# A nanobody against a sugar isomerase domain-containing protein

The target is a sugar isomerase domain-containing protein from the Terrabacteria group.

Target sequence: MMLISQYFDAVEKLIREIREAESEKIVKVAEICADSVAEGGVLHIHDTGHMLNSELVHRAGGLALLTPFSFSLNVNNPNAYREKNPSSVDLTSETVTLALKRSNIKSGDVLFIGSVSGKSKNVVELAIQAREMGVTVVAITSLEYSSRLQSEHPTGKRLYEIADLTIDNHAPYGDAMLEVEGLDVKACPASGLAAACIMWAITAGIIERLLERGLVPTVYRSVNAPGGPEDVRSRQERYKELGY

Starting nanobody, numbered sequentially: QVQLVESGGGLVQAGGSLRLSCAASGNTSFFNFMGWYRQTPGSQRELVATILVTGSNFAGNTNYVDSVKGRFTISGDNAKNTVYLQMSSLKPEDTAVYYCNLAGNPYATNERFAYWGQGTQVTVSS

The two are predicted to dock like this:
């Protein structure tokens, strides 16, 4: 069978598994998000490389109410004469605390955290601290992959063990879907496509829940259509005023 | 909406065994953990054992509190929508009300994201 055909078969299976196993959870997450937005909350997206802001944020057909959240600390201090400090101080907890303090994230908001492995210190620490501040944390991860990995966090826990809710993206162990004769690794990851599918399904549910409440959410049109830039600016102002 | 009904508790002599059952009805797909907790008067509920629930089966990882490792086993039966706690080598300190739970996070349970059973008493006499 051609690899292209095998890829499409794998994608169809992946989407079917998500629909069959996660639909009711997706509906519940959409309801939670709509409740939050109706009470003045904000929906935040933290992506570790597989739930891209460019897919979800500020695009035609997307909701104005989705907000990216990302942070990093970079220190560049090289010196050829001075030996690097061999003892490193782990500042993960402090970095996450500072990032949350500098953010627009508040109690009552929802934070989506996408990480196929869910094992990194940053991701787990963010989930812990966000929950402590009264944010509902929704994880998008692979339960098959993540549950077979060791956490890098001092608690020994992975993202799916900390979040309030976890949506399984059904990615296989190692993320890649295709076994290919002649390669010593699998190819074609599942996680990006699965995250897009899940998040757009949640978005559709949010729209439905808000409309049922008489709240018309702000959806962007294409900036490239005639009059597009002006229409996008008008919709941005609408969201700024209404919060939906 | 989920209902959890525990059964199998009772009085047993030290060194004996009991099997607790938790039958779930309603939509259990909302959360990924089922587990057993226990509580003595004047104390908070204590996690005993958890099982990761993925889709329609209890195929995931199990975890136990140190005091029951090697003595208790958590398992599930998808066909019956039921989780079990097989308790062996029971000690008087295992005496408690045992609760079944379905939750998003078993370690820091948020009541918004959890369902509880009514509890079943286990009494271990010396």
């Amino acid at each position: 069978m051609m690899l292209i055909s095998q890829y499409f078969d794998a994608v169809e299976k992946l989407i079917r598994e998500i629909r069959e196993a996660e639909s009711e959870k997706i509906v519940k997450v959409a309801e939670i998000c709509a409740d939050s937005v109706a009470e003045g909350g904000v929906l935040h997206i933290h992506d570790t490389g597989h739930m891209l802001n460019s897919e979800l944020v500020h695009r035609a057909g997307g909701l104005a109410l989705l907000t990216p959240f990302s942070f990093s600390l970079n220190v560049n201090n090289p010196n050829a004469y001075r030996e690097k400090n061999p003892s490193s101080v782990d500042l993960t907890s402090e970095t996450v605390t500072l990032a949350l303090k500098r953010s627009n994230i508040k109690s009552g908001d929802v934070l989506f955290i996408g990480s196929v492995s869910g094992k990194s210190k940053n991701v787990v620490e963010l989930a812990i601290q966000a929950r402590e501040m009264g944010v509902t944390v929704v994880a998008i991860t692979s339960l098959e992959y993540s549950s077979r990995l060791q956490s890098e966090h001092p608690t020994g826990k992975r993202l799916y063990e900390i979040a309030d809710l976890t949506i399984d993206n059904h990615a296989p162990y190692g993320d890649a879907m295709l076994e290919v004769e002649g390669l010593d690794v699998k190819a074609c990851p599942a996680s990006g496509l699965a995250a897009a599918c899940i998040m757009w399904a949640i978005t559709a549910g949010i729209i439905e829940r808000l409309l049922e409440r008489g709240l018309v959410p702000t959806v962007y049109r294409s900036v490239n259509a005639p009059g597009g830039p002006e229409d996008v600016r008008s919709r941005q102002e609408r969201y700024k005023e209404l919060g939906y | 909406q989920v209902q959890l009904v525990e059964s199998g508790g009772g009085l047993v002599q030290a060194g004996g065994s009991l099997r607790l059952s938790c039958a779930a009805s309603g939509n259990t797909s909302f959360f990924n953990f089922m587990g057993w907790y226990r509580q003595t008067p004047g104390s908070q509920r204590e996690l005993v054992a958890t099982i990761l629930v993925t889709g329609s089966n209890f195929a995931g990882n199990t975890n136990y509190v140190d005091s029951v490792k090697g003595r208790f086993t958590i398992s599930g039966d998808n066909a019956k929508n039921t989780v079990y706690l097989q308790m062996s080598s029971l000690k008087p300190e295992d005496t408690a009300v045992y609760y079944c739970n379905l939750a998003g996070n078993p370690y820091a349970t948020n009541e918004r994201f959890a369902y509880w059973g009514q509890g079943t008493q286990v009494t271990v006499s010396s």

Every structure and outcome here is a computational prediction, with no laboratory measurement behind it.

## CDR1 and the aromatic contacts

The first variant combines N27K in CDR1 with A108S in CDR3. Asn27 hydrogen-bonds to Glu24 on a target helix, and the backbone of Ala108 to target Arg131. With these replacements, predicted binding comes out stronger than for the starting design, and both are kept. Lys27 lies against Glu24, Ser108 only grazes Arg131, and binder Tyr107 loses contact with target Glu161. A positive charge beside a glutamate may help, although either replacement could account for the gain.

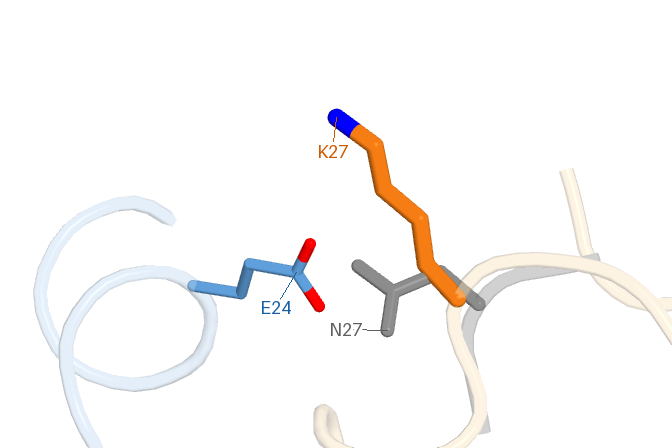
N27K beside target Glu24, with the old side chain in gray, the new one in orange and the target in blue. Throughout, dashed lines are the polar contacts of just the one model drawn; only those that persist from model to model count as bonds in the text.

F33T in CDR1 and L52A in CDR2 shrink two side chains that rest on target Tyr160, with Phe33 also reaching Glu161 in the starting model. The pair is expected to weaken binding greatly and is dropped. The nanobody can no longer be placed reliably on the target, perhaps because too much hydrophobic cover over Tyr160 is gone.

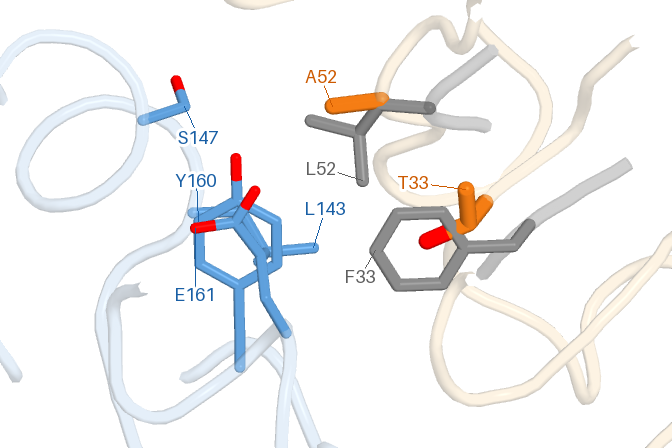
F33T and L52A with target Leu143, Ser147, Tyr160 and Glu161.

K27N reverts the lysine beside target Glu24, while F113Y adds a hydroxyl to a CDR3 ring lying on target Ile32, Thr136, Asp164 and Leu165. Predicted affinity stands below that of the best design so far, so neither stays. Asn27 regains its hydrogen bond, and Tyr113 keeps the ring's contacts while bonding to Thr136. New hydrogen bonds need not pay, since polar groups must shed water to form them. That cost, or the lost charge, may explain the result.

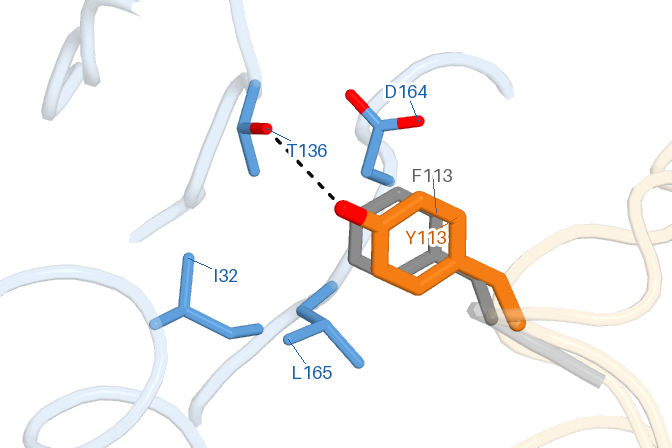
F113Y among target Ile32, Thr136, Asp164 and Leu165.

K27Y replaces the same lysine at target Glu24, and Y107D replaces a CDR3 tyrosine that touches and hydrogen-bonds to target Lys157. This variant is predicted to bind about as tightly as the best design so far and is not adopted. Asp107 forms a salt bridge with Lys157, but Tyr27 finds no lasting partner. Binder Thr28 now meets Glu24, and binder Ser29 trades a hydrogen bond to Glu24 for one to the backbone of target Ala21. Gains and losses may cancel.

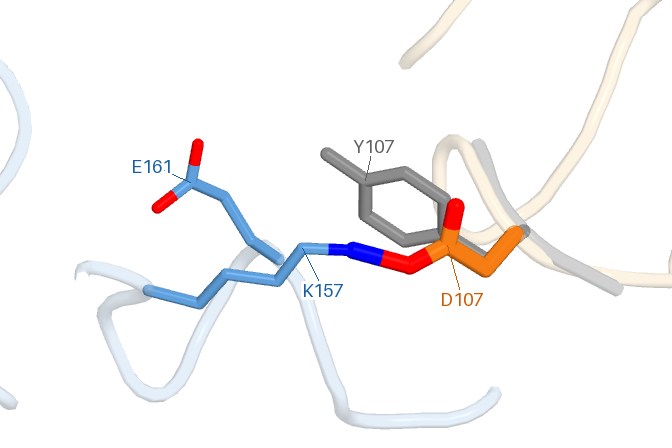
Y107D with target Lys157 and Glu161.

F31S removes a CDR1 ring from target Lys28 and Leu165, and P106H replaces a CDR3 proline resting on target Glu161. With both, computed binding comes out far weaker than for the best design so far, and they are discarded. No dependable binding arrangement emerges. The loss of the ring's packing, of proline's rigidity, or of both could be responsible.

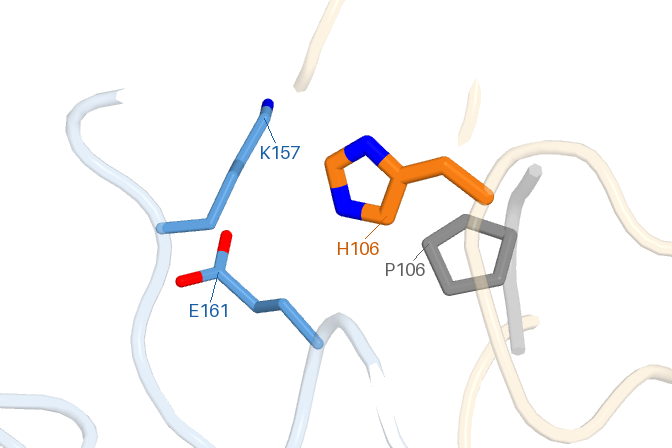
P106H near target Lys157 and Glu161.

## Around target Lys28, Ile32 and the neighboring strands

R112Y and F113Y change adjacent CDR3 residues. Both touch target Ile32, and Phe113 also covers Thr136, Asp164 and Leu165. The replacements are expected to weaken binding sharply and are not kept. Tyr112 hydrogen-bonds to target Asp35 and Tyr113 to Thr136, but Tyr113 leaves Ile32. Binder Ser29 also loses a hydrogen bond to target Glu24, and binder Asn105 its packing against target Ile162. Two neighboring tyrosines may fit this surface poorly despite their new bonds.

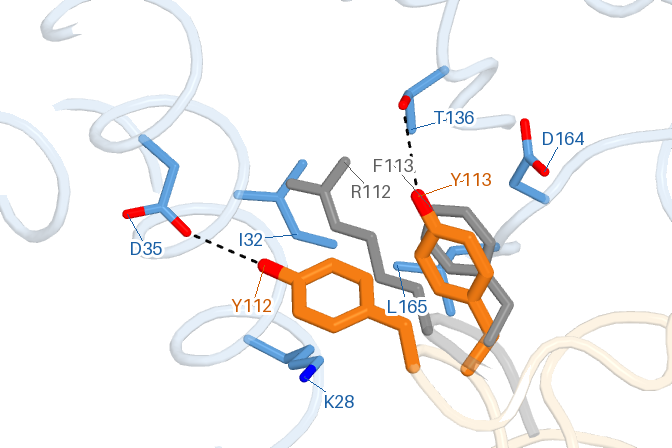
R112Y and F113Y with target Lys28, Ile32, Asp35, Thr136, Asp164 and Leu165.

F30I puts a branched aliphatic side chain where a CDR1 ring leans on target Glu24 and Lys28. Modelled affinity stands above that of the best design so far, and Ile30 is carried forward. It keeps both contacts and adds a backbone hydrogen bond to Glu24, although binder Leu52 and Thr54 part from target Tyr160 and Leu143, respectively. The smaller side chain plausibly lets the loop settle better against the helix.

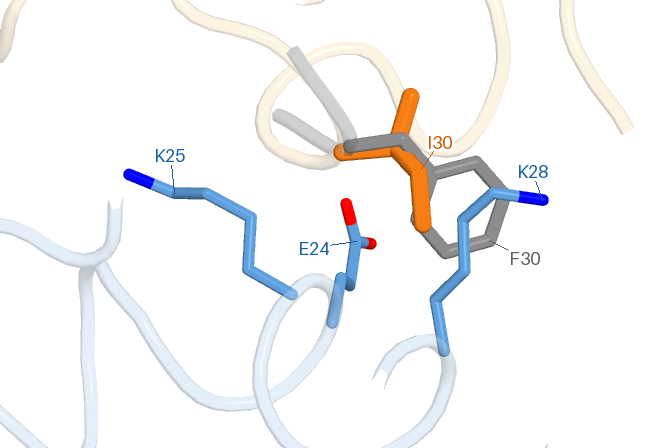
F30I beside target Glu24, Lys25 and Lys28.

F113M substitutes a flexible chain for the ring on target Ile32, Thr136, Asp164 and Leu165. The variant is predicted to bind more loosely than the best design so far, so Phe113 stays. Met113 only brushes the target, though binder Leu52 and Thr54 recover their contacts. Together with the tyrosine variants, this suggests that the patch prefers a flat, nonpolar ring.

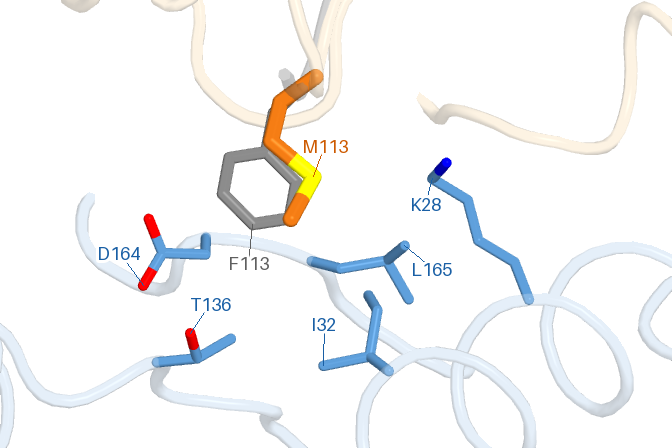
F113M among target Lys28, Ile32, Thr136, Asp164 and Leu165.

G104S adds a side chain to a CDR3 glycine that skims target Tyr160 and the stretch from Ala163 to Thr166. With serine, predicted binding comes out weaker than for the best design so far, and glycine is retained. Ser104 bonds to the backbone of target Asp164 and touches Leu165, but binder Ile30 loses its bond to target Glu24 and binder Phe113 leaves target Thr136. Even a small side chain seems to disturb the surrounding fit.

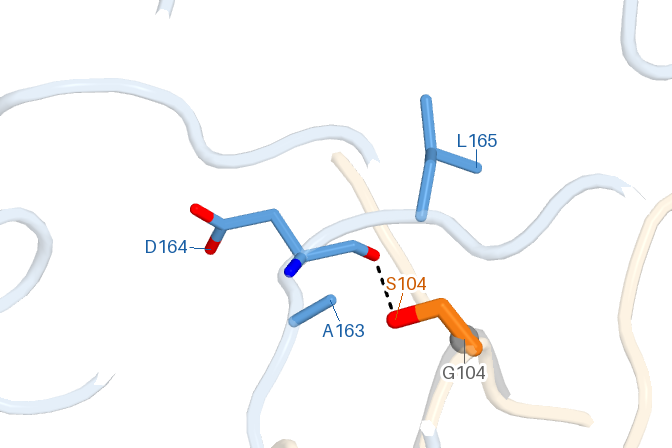
G104S facing target Ala163, Asp164 and Leu165.

## The helix at target Glu24 and the surrounding loops

S29A removes the hydroxyl from a CDR1 serine that bonds to target Glu24 through both side chain and backbone. It is expected to leave binding about as it is and is not adopted. The Ala29 backbone bonds to target Glu24 and Lys25. Binder Asn32 gains packing against Lys25, while framework Asn61 loses its bond to the backbone of target Ser147. The hydroxyl appears dispensable, perhaps because the backbone compensates.

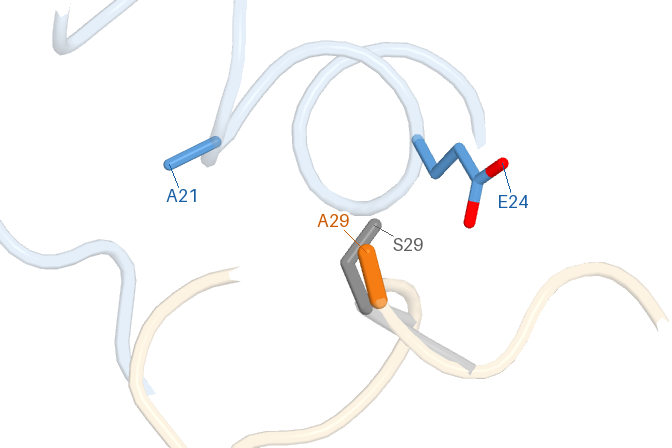
S29A beside target Ala21 and Glu24.

F58Y adds a hydroxyl to a CDR2 ring with no persistent target contact. Predicted affinity stands roughly level with that of the best design so far, and Phe58 stays. Tyr58 does not engage the target either, which probably explains the indifference.

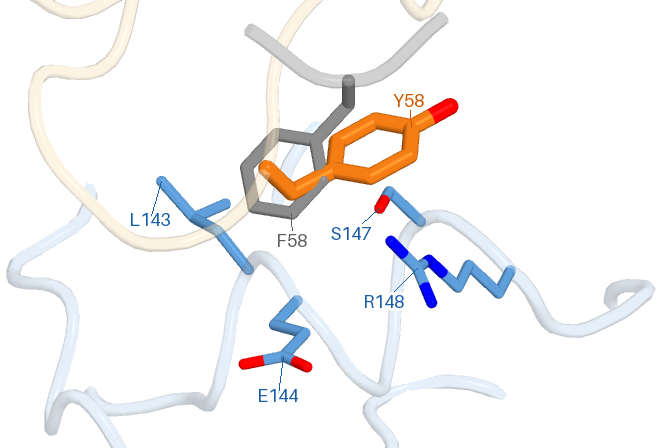
F58Y with target Leu143, Glu144, Ser147 and Arg148.

I30H replaces the isoleucine on target Glu24 and Lys28. Alongside it, N105F replaces a CDR3 asparagine that touches target Glu161 and bonds to the backbone of target Ala163. The variant is predicted to bind far more loosely than the best design so far and is set aside. Without a reliable model of the complex, the cause is uncertain. Histidine is more polar than isoleucine, and phenylalanine adds bulk without asparagine's capacity to hydrogen-bond.

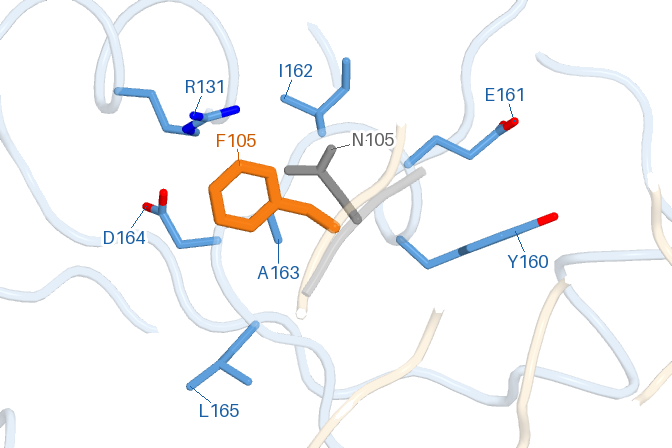
N105F laid onto the earlier design's pose, with target Arg131 and Tyr160 through Leu165.

N32Y enlarges a CDR1 residue that bonds to target Lys25 and touches Leu143, while P106N replaces the proline on target Glu161. With this pair, modelled binding comes out much weaker than for the best design so far, and neither is kept. The nanobody shifts, and neither new residue holds a contact. Binder Lys27 leaves target Glu24, and binder Ile30 loses its bond to Glu24 and its contact with target Lys28. Tyrosine may be too large here, or CDR3 may need its proline, as the P106H variant also suggests.

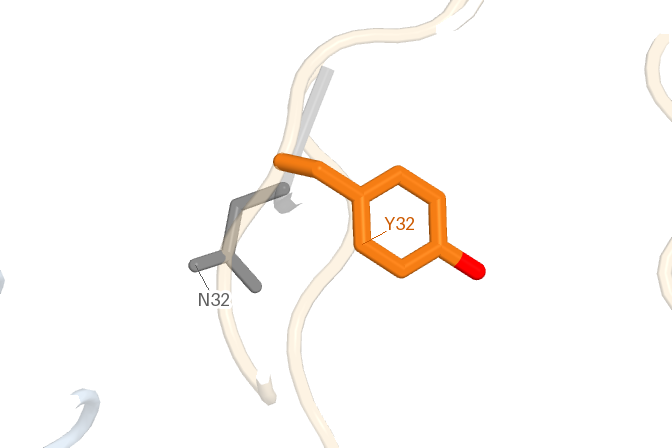
N32Y with the old binder laid onto the variant's pose and no target residues drawn.

S29F puts a ring in place of the serine bonded to target Glu24, and G104D puts a charge at the glycine skimming target Ala163 to Thr166. Together they are expected to weaken binding greatly and are dropped. Asp104 makes a salt bridge with target Lys25, touches Leu165 and bonds to the Thr166 backbone, while Phe29 has no stable partner. Binder Ile30 moves its backbone bond from Glu24 to Lys25 and leaves target Lys28, and binder Asn105 loses its bond to target Ala163. Filling position 104 may again displace neighbors, though Phe29 could share the blame.

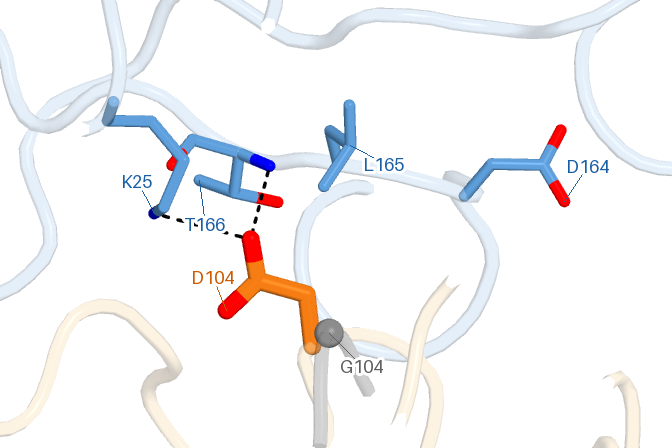
G104D with target Lys25, Asp164, Leu165 and Thr166.

S29R lengthens the residue bonded to target Glu24, and V53I enlarges a CDR2 valine with no regular target contact. Computed affinity stands above that of the best design so far, and both are kept. Arg29 reaches the backbone of target Glu20, while its own backbone bonds to Glu24 and Lys25. Binder Asn32 gains packing against Lys25, and binder Phe31 leaves target Lys28. Ile53 still has no steady partner, so arginine is the likelier contributor, but no variant separates them.

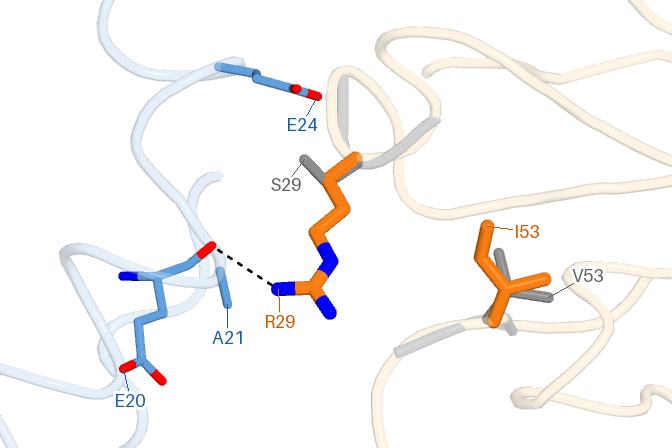
S29R and V53I with target Glu20, Ala21 and Glu24.

G104P makes the flexible position skimming target Ala163 to Thr166 rigid. The variant is predicted to bind far more loosely than the best design so far and is rejected. Pro104 rests on target Asp164 and Leu165, but binder Arg29 loses its backbone bonds to target Glu24 and Lys25, and binder Ile30 leaves target Lys28. As with serine and aspartate, local contacts seem to come at CDR1's expense.

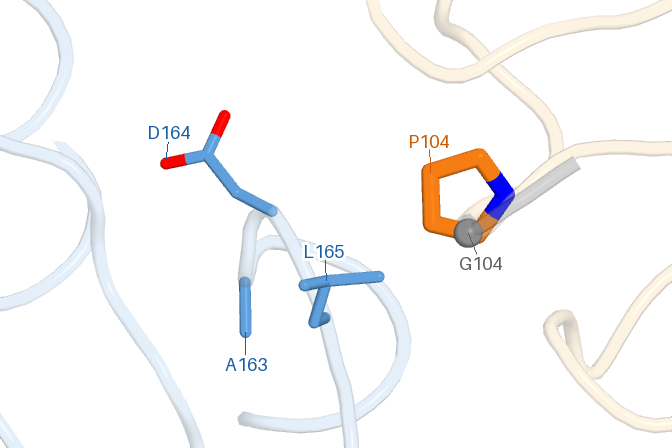
G104P facing target Ala163, Asp164 and Leu165.

## The interface as a whole

The best design overall carries N27K, S29R, F30I, V53I and A108S. Its interface is modelled with confidence, and its predicted binding is far stronger than that of the starting nanobody.

Final sequence: QVQLVESGGGLVQAGGSLRLSCAASGKTRIFNFMGWYRQTPGSQRELVATILITGSNFAGNTNYVDSVKGRFTISGDNAKNTVYLQMSSLKPEDTAVYYCNLAGNPYSTNERFAYWGQGTQVTVSS

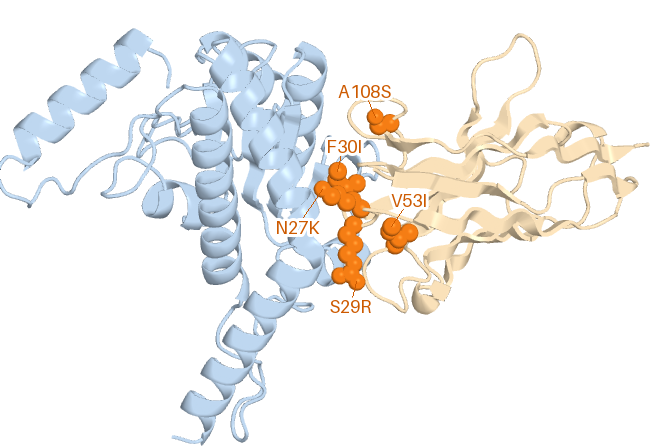
The final complex, with the target in pale blue, the binder in pale orange and the side chains that differ from the start as orange spheres.

Along the target helix from Glu20 to Lys28, the predictions favor a CDR1 that hydrogen-bonds through its backbone, with a branched hydrophobic residue at binder position 30. Long, basic side chains at 27 and 29 also appear suitable, though each arrives with a second replacement. In CDR3, the predictions favor glycine at 104 and phenylalanine at 113, over target Ile32, Thr136 and Asp164.

Paired replacements give less direct support for keeping the binder's hydrophobic Phe31, Phe33 and Leu52, which finally rest on target Leu165, Tyr160 and Leu143, respectively. The same holds for binder Asn32 and Asn105, whose compact amides bond to the target backbone, and for rigid Pro106. Binder positions 58 and 107 look more tolerant.

The predictions argue against shrinking those hydrophobic residues, placing rings at the two asparagines, or adding a side chain at 104. Here a new hydrogen bond or salt bridge is unlikely to pay if it unsettles the contacts around it.